The target is a PUM-HD domain-containing protein from a flowering plant (Mesangiospermae), possibly just one domain of it: MSEITFYSLVVEKCLNLAKEEDRIKIIKELMNSPQFLQILQDAYGNYVIQSALKLCKGALNAALVEAIKPHVPVLWSHPYGKKVILSSSNLKK

The starting binder is a nanobody: QVQLVESGGALVQPGGSLRLSCAASGFTSDGYIERWYRQAPGKEREWVAGMFSALGVISYEDSVKGRFTISRDDARNTVYLQMNSLKPEDTAVYYCNVERYRSYWGQGTQVTVSS

Co-folded model of the target and the binder:
């Protein structure tokens, strides 16, 4: 298992089990991670980001969308990254 | 301030075992992501193992899976890496890393596996 997949599993557990305050913190840490682009393109991490986009509301969702947008050109050419884009109408345009 | 001190690095023969320790000071709460990395001469630092014990997540890099075990002693605020069936390829400086709000690193401990 890779470090990227490990971190993606931690994020997934936090999304499903953590209190809202802790969930917000982990998503902010995720968006600021130097590995964020690698997570978006990971075989497991792409699904975790899609779940985060569904579960996050309001300003946190908007922040996550804005964090992904600069990477959209690279993600379109990647089989897992493409799935993240297709999962959200805000990322398609 | 959070400080991390690794210890337990040594010279061992192939097939041997070694336990590394990472003693933490300056924090007392659970909820940290704990990791071990290693860096061999002329190579990039690589992730070895990770743990988020608050939610029961533990994972290993493929080449060490089944041989290495990450664990934690809450009373001592210490993270361990038990390394069994050591190979020459495991020779490296080993670093512990903990993360919550910030990322903290130790200075490393040398492990040498040689006959």
């Amino acid at each position: 298992m890779s470090e990227i997949t490990f971190y993606s599993l931690v994020v997934e557990k936090c999304l499903n089990l953590a209190k809202e305050e802790d969930r917000i913190k982990i998503i902010k840490e995720l968006m600021n991670s130097p590995q964020f682009l690698q997570i978006l393109q990971d075989a497991y991490g792409n699904y975790v980001i899609q779940s985060a986009l569904k579960l996050c509301k309001g300003a946190l969702n908007a922040a996550l969308v804005e964090a992904i947008k600069p990477h959209v050109p690279v993600l379109w050419s990647h089989p897992y990254g493409k799935k993240v884009i297709l999962s959200s109408s805000n990322l398609k345009k | 301030q959070v400080q991390l001190v690794e210890s337990g690095g040594a010279l061992v023969q192939p097939g041997g075992s070694l336990r590394l320790s990472c003693a933490a000071s300056g924090f007392t709460s659970d909820g940290y992501i704990e990791r071990w990395y290693r860096q061999a001469p002329g190579k990039e630092r690589e992730w070895v193992a990770g743990m988020f014990s608050a939610l029961g997540v533990i994972s290993y890099e493929d080449s060490v899976k089944g041989r290495f075990t990450i664990s934690r002693d809450d009373a001592r605020n210490t993270v361990y890496l038990q390394m069994n069936s050591l190979k020459p390829e495991d020779t490296a400086v080993y670093y512990c890393n903990v993360e919550r709000y910030r990322s903290y690193w130790g200075q490393g401990t040398q492990v040498t596996v040689s006959s």

The site is mostly helical. The target's F6, Y7, V10 and C14 form a nonpolar strip, with acidic E3 at one end and basic K13 near the other. Numbering runs sequentially along each chain, without an antibody scheme. Plausible as they may look, all structures and binding effects here are computed, not measured. Each variant is compared with the working design, the best one so far.

## Positions 34 and 55

Q: What do E to D at position 34 and L to I at position 55 do to the interaction?

A: They are predicted to loosen it. The binder's E34, in CDR1, has no steady target contact, while L55, in CDR2, rests against the target's K13 and C14. Isoleucine branches closer to the backbone and may fit less well, but the variant has no reliable pose to confirm this.

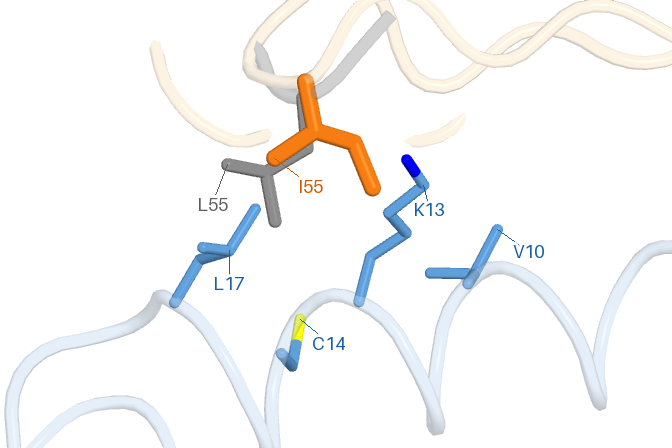
L to I at position 55, overlaid on the earlier pose near target V10, K13, C14 and L17, with the old side chain gray, the new one orange and the target blue. Here and below, any dashes link polar atoms that lie close in one sampled model; the text goes by what most predictions agree on, which may be fewer bonds.

## Positions 55 and 99

Q: Do L to I at position 55 and E to G at position 99 strengthen binding?

A: No, predicted binding gets weaker. The binder's E99, in CDR3, has no lasting contact to lose, and again the placement is uncertain. The shared isoleucine is a suspect, though neither pair isolates it.

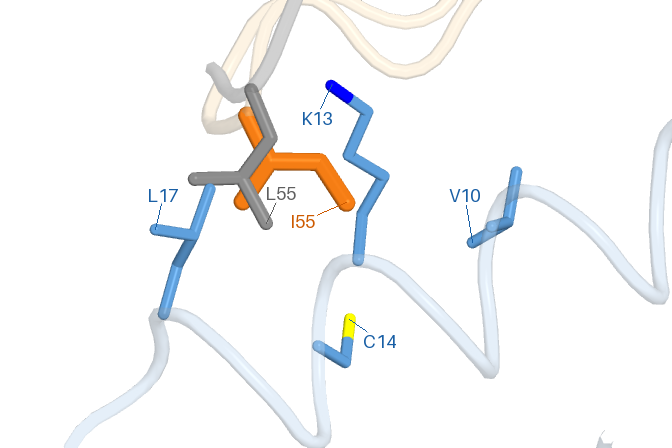
L to I at position 55, with target V10, K13, C14 and L17.

## Position 52

Q: How does F to Y at position 52 affect the bound state?

A: The modelled bound state is stabilised. Both rings lie against the target's V10 and C14 from CDR2. Tyrosine keeps the aromatic surface and adds a hydroxyl, but the unchanged contacts don't explain the gain. Y52 joins the working design.

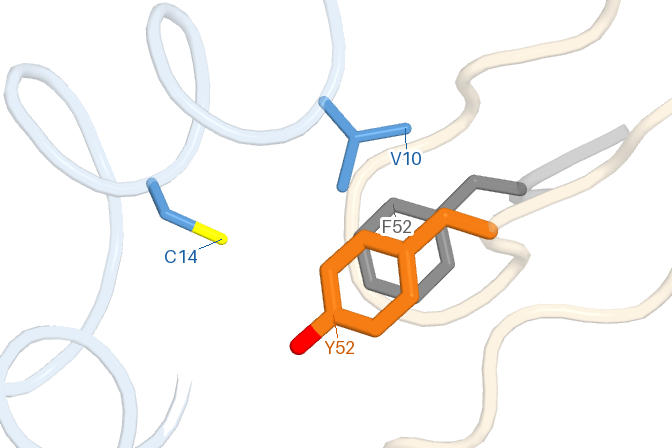
F to Y at position 52, with target V10 and C14.

## Positions 57 and 101

Q: What's the likely effect of V to A at position 57 with Y to E at position 101?

A: Likely a large loss in binding. The binder's V57, in CDR2, nestles among target F6, L9, V10 and K13. Its Y101, in CDR3, leans on target K25 and makes a backbone hydrogen bond to E29. No dependable pose emerges. Alanine offers less nonpolar surface and glutamate brings negative charge near E29, so either could be responsible.

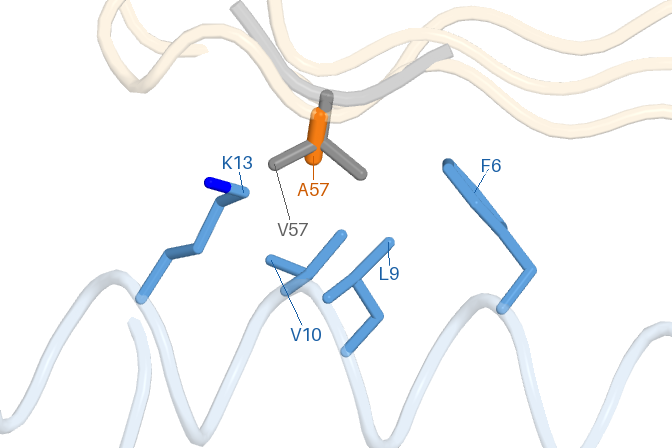
V to A at position 57, with target F6, L9, V10 and K13.

## Positions 55 and 101

Q: With L to R at position 55 and Y to D at position 101, does the binder hold on as well as before?

A: No, it is predicted to hold on far less well. The binder's L55 now lies against target K13, C14, L17 and A18. Arginine could put a positive charge beside K13, and aspartate a negative one near E29. Both repulsions are conjecture, since the variant cannot be placed with confidence.

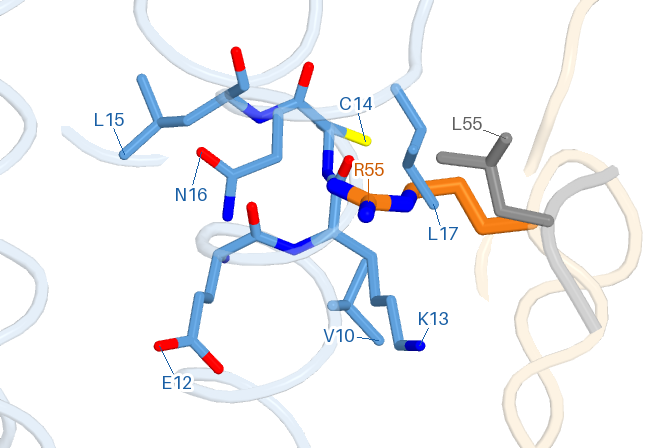
L to R at position 55, overlaid on the earlier pose beside target V10 and E12 through L17.

## Position 35

Q: Good or bad for binding: R to D at position 35?

A: Very bad, by prediction. The binder's R35, in CDR1, forms a salt bridge with the target's E3. Aspartate is shorter and reverses the charge, probably turning attraction into repulsion. No convincing pose remains.

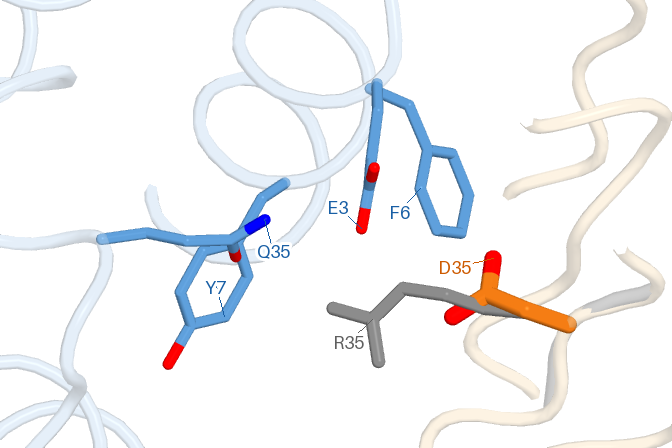
R to D at position 35, overlaid on the earlier pose near target E3, F6, Y7 and Q35.

## Position 52 again

Q: What does Y to P at position 52 do to the interaction?

A: It is predicted to loosen it greatly, leaving the pose unresolved. Proline removes the aromatic ring that covers target V10 and C14. It also restricts the backbone, which may distort CDR2.

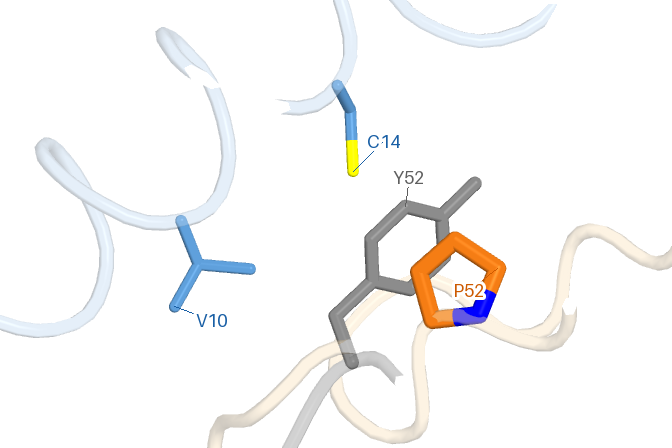
Y to P at position 52, with target V10 and C14.

## Position 50

Q: Does G to N at position 50 strengthen binding?

A: No, computed binding gets much weaker. The binder's G50, in CDR2, only grazes the target's F6. The variant has no trustworthy pose, but glycine may be what leaves room for that ring, and asparagine would crowd it with a polar group.

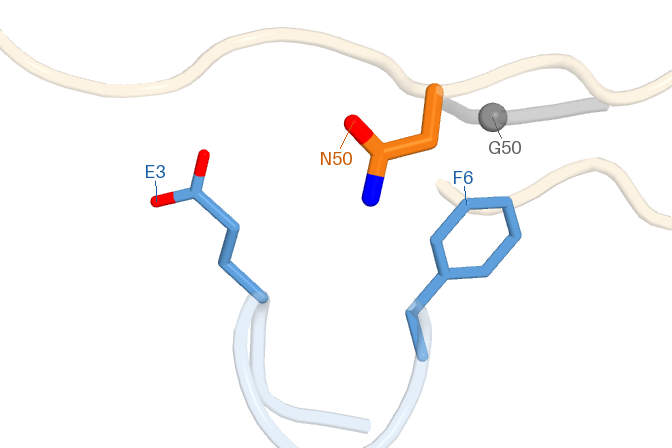
G to N at position 50, with target E3 and F6.

## Position 50 again

Q: How would you characterise the impact of G to D at position 50?

A: The modelled bound state is strongly destabilised, again with no clear pose. Aspartate resembles asparagine in size and adds a charge near the target's F6 and E3. Since the neutral amide fares badly too, bulk or polarity is a likelier common cause than charge.

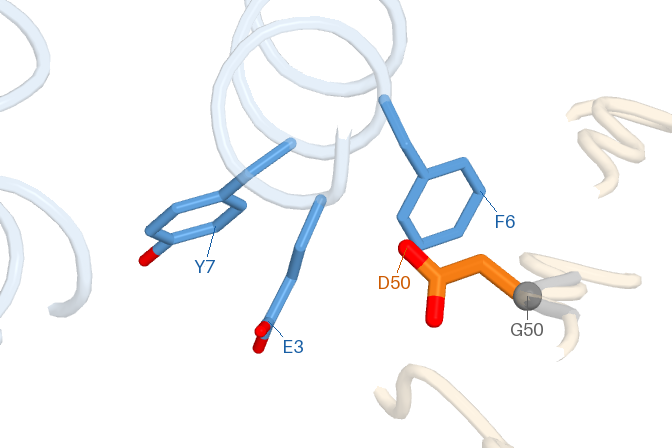
G to D at position 50, overlaid on the earlier pose near target E3, F6 and Y7.

## Position 35 again

Q: What's the likely effect of R to L at position 35?

A: Likely a large loss in binding, with no settled pose. Leucine cannot repel the target's E3, but it cannot pair with it either. Together with the aspartate result, this suggests arginine's long, polar, positive side chain is useful in itself.

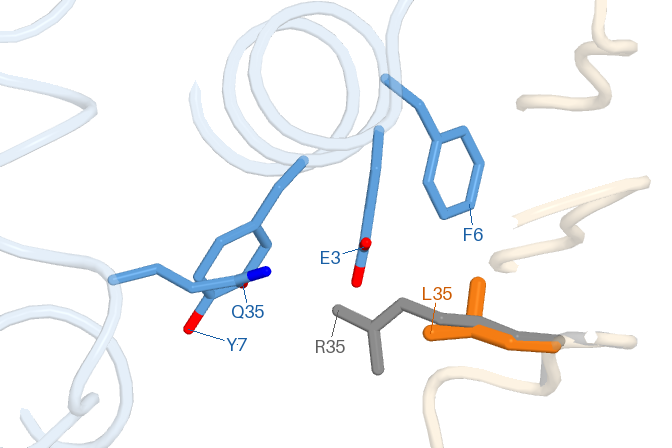
R to L at position 35, overlaid on the earlier pose near target E3, F6, Y7 and Q35.

## Positions 99 and 102

Q: With E to G at position 99 and R to Y at position 102, does the binder hold on as well?

A: Yes, and even better, in the prediction. Where R102 has no steady partner, the binder's Y102 lies against target N32, S33 and P34; aromatic rings often sit well on proline. Position 99 trades a faint touch on target Y7 for one on E29.

The binder's I33 also gains target I26 and E29, and its Y52 gains I26. Its Y101 lets go of K25 and E29, while its R100 is no longer close to the like-charged K25. Credit cannot be divided, and both mutations carry forward.

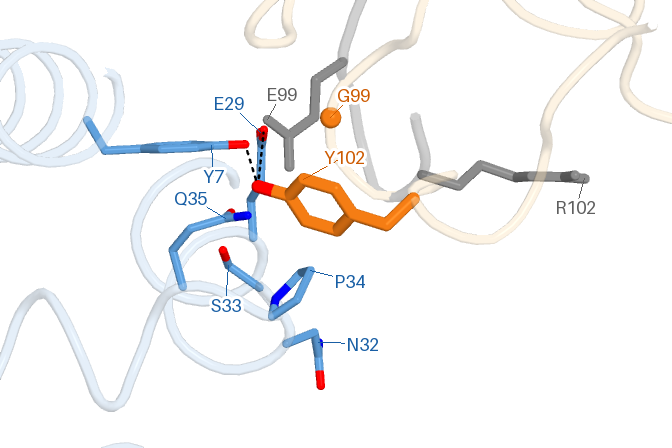
R to Y at position 102 and E to G at position 99, with target Y7, E29 and N32 through Q35.

## Positions 32 and 55

Q: Good or bad for binding: Y to I at position 32 with L to I at position 55?

A: Bad, according to the model. Either residue at the binder's position 32, in CDR1, just brushes target E29. I55 keeps target K13 and C14 but loses L17, and the binder's I33 comes off V10. Thinner nonpolar packing may explain the drop.

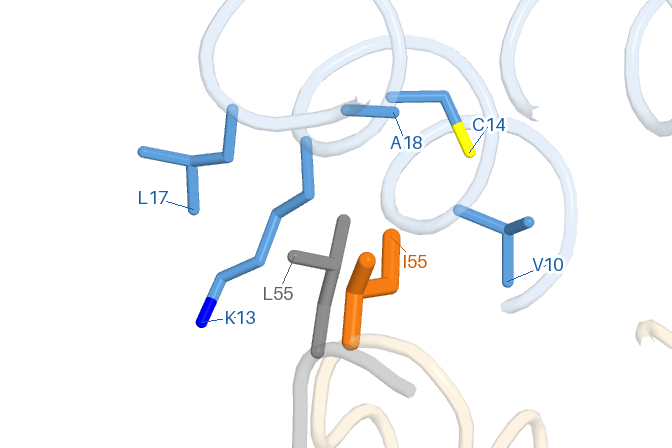
L to I at position 55, with target V10, K13, C14, L17 and A18.

## Positions 33 and 102

Q: What do I to S at position 33 and Y to F at position 102 do to the interaction?

A: They are expected to loosen it sharply. The binder's I33, in CDR1, spans target F6, Y7, V10, I26 and E29, whereas small, polar serine reaches only F6 and V10. F102 leaves the target's N32 to P34 stretch for K25.

The pose shifts: the binder's W47 loses target F6, its R35 picks up F6, and its Y52 trades C14 and I26 for F6 and K13. Losing isoleucine's central packing is a plausible cause, though the missing hydroxyl at 102 may contribute.

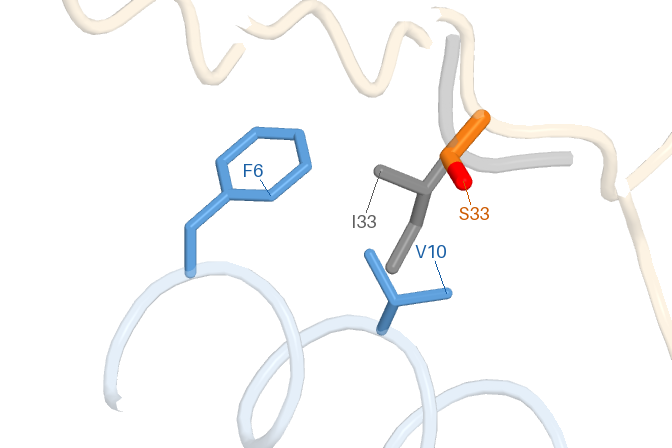
I to S at position 33, with the old binder overlaid on the new pose beside target F6 and V10.

## Positions 54 and 100

Q: Do A to N at position 54 and R to N at position 100 strengthen binding?

A: Yes, they strengthen predicted binding. In the binder's CDR2, A54 has no steady contact, but N54 hydrogen bonds to target D22. In CDR3, N100 settles against target E29, which R100 only skims. The binder's Y102 gives up target N32. Short, neutral amides seem to suit these charged edges, though neither is tested alone. Both enter the working design.

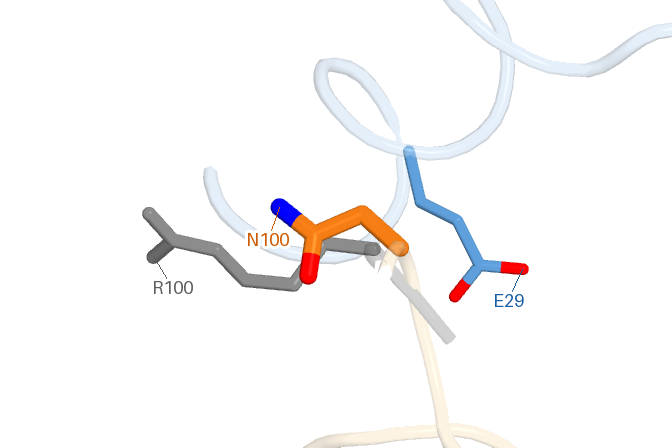
R to N at position 100, with target E29.

## Positions 32 and 55 again

Q: In this new background, how do Y to I at position 32 and L to I at position 55 affect the bound state?

A: It is greatly destabilised in the model. The binder's Y32 now rests on target K25, while I32 finds no stable partner. I55 again misses target L17, and the binder's I33 loses V10. This time R35 also loses its salt bridge to target E3, which may add to the cost.

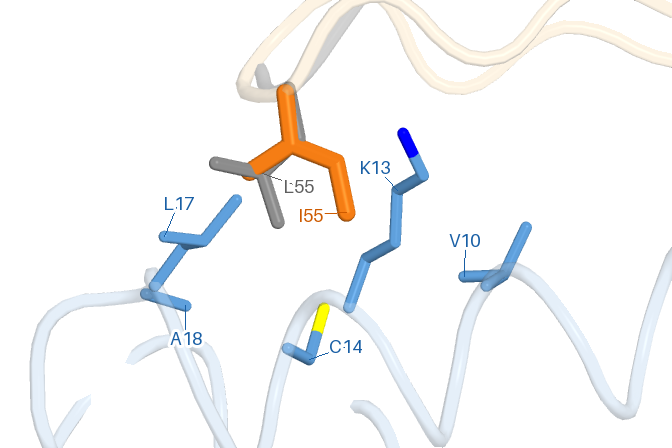
L to I at position 55, with target V10, K13, C14, L17 and A18.

## Positions 32 and 52

Q: What's the likely effect of Y to I at position 32 with Y to V at position 52?

A: Likely no real change. The binder's smaller V52 keeps target V10 but loses C14 and I26. Its I32 reaches beyond K25 to target D22 and I26, and the backbones of I32 and I33 hydrogen bond to E29, although I33 leaves I26.

The binder's R35 swaps its salt bridges to target E3 and E29 for packing on F6 and a hydrogen bond to Y7. Gains appear to offset losses, and the working design stays as it is.

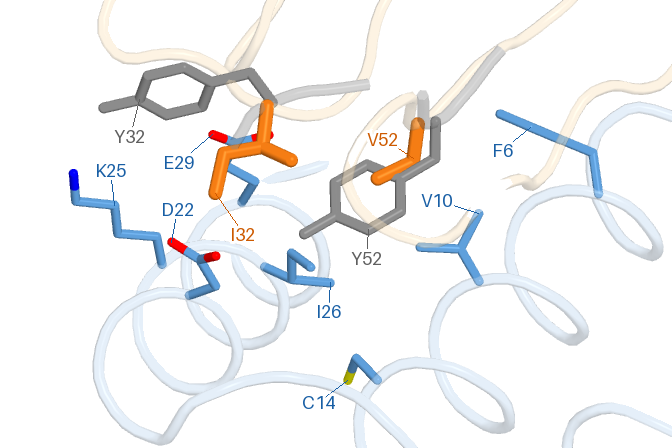
Y to V at position 52 and Y to I at position 32, with target F6, V10, C14, D22, K25, I26 and E29.

## Positions 52 and 55

Q: With Y to V at position 52 and L to I at position 55, does the binder still hold on as well?

A: No, its predicted hold is much poorer. V52 again retains only target V10, and I55 moves from K13 and C14 to V10 and I26, keeping L17. The binder's I33 loses V10 and I26, and its R35 exchanges the E3 salt bridge for a hydrogen bond to target Y7. With Y32 retained, there seems to be too little new packing to compensate.

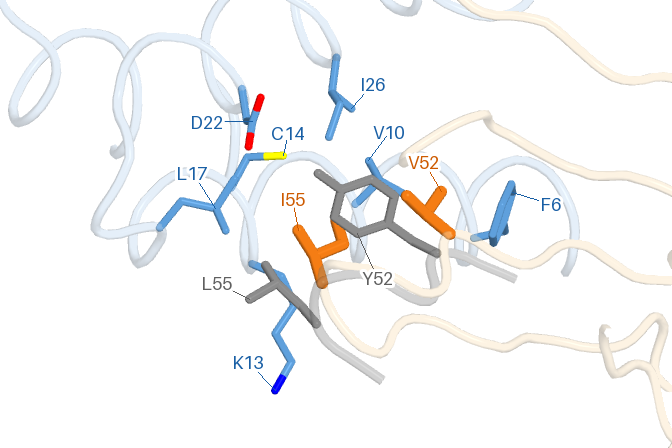
L to I at position 55 and Y to V at position 52, with target F6, V10, K13, C14, L17, D22 and I26.

## Position 55

Q: Good or bad for binding: L to I at position 55 alone?

A: Bad, as modelled. Isoleucine keeps target K13 and C14 and adds V10 and A18, but loses L17. Farther away, the binder's R35 loses its salt bridge to target E3. The two isomers are equally large, so shape probably matters, consistent with every variant carrying I55 falling behind.

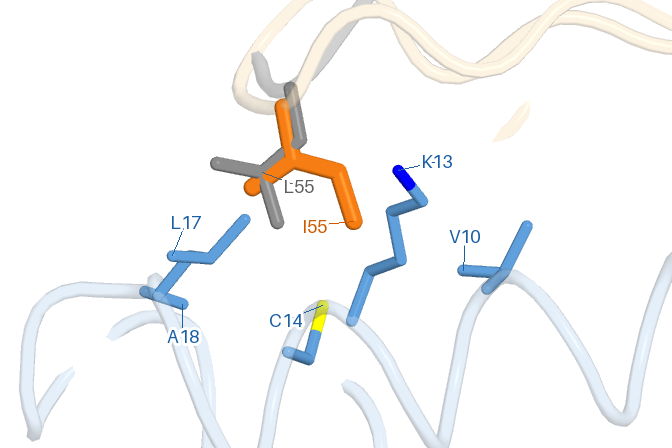
L to I at position 55, with target V10, K13, C14, L17 and A18.

## What this target wants

The best design overall carries Y52, N54, G99, N100 and Y102: QVQLVESGGALVQPGGSLRLSCAASGFTSDGYIERWYRQAPGKEREWVAGMYSNLGVISYEDSVKGRFTISRDDARNTVYLQMNSLKPEDTAVYYCNVGNYYSYWGQGTQVTVSS

It is predicted to bind far better than the starting nanobody, with moderate confidence in the modelled interface.

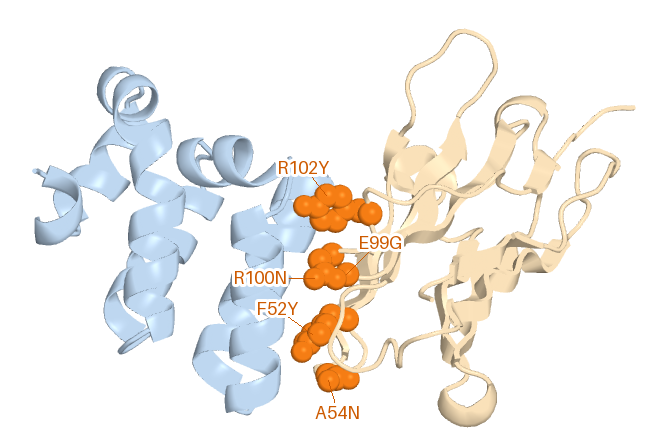
The final complex, with the target pale blue, the binder pale orange and side chains that differ from the start as orange spheres.

The predictions favor nonpolar coverage of the target's F6, Y7, V10, C14, L17 and I26, supplied by the binder's I33, Y52, L55 and V57. Leucine is preferred to isoleucine at 55. Tyrosine beats phenylalanine at 52, and valine breaks even there only alongside I32. Support for I33 and V57 comes from contacts and paired mutations.

Around that core, they favor arginine at binder position 35, facing target E3 and E29, and glycine at 50, beside F6. The binder's framework residues Y37, W47, Y60 and D62 contact the target's N-terminal end, though none is varied. At the edges, the favored pairs are G99 with an aromatic Y102 on target S33 and P34, and N54 with N100, meeting target D22 and E29.

The predictions argue against aspartate or leucine at binder position 35, asparagine or aspartate at 50, and proline at 52. Serine at 33, arginine at 55, alanine at 57 and acidic residues at 101 also look risky, though each appears only alongside another mutation.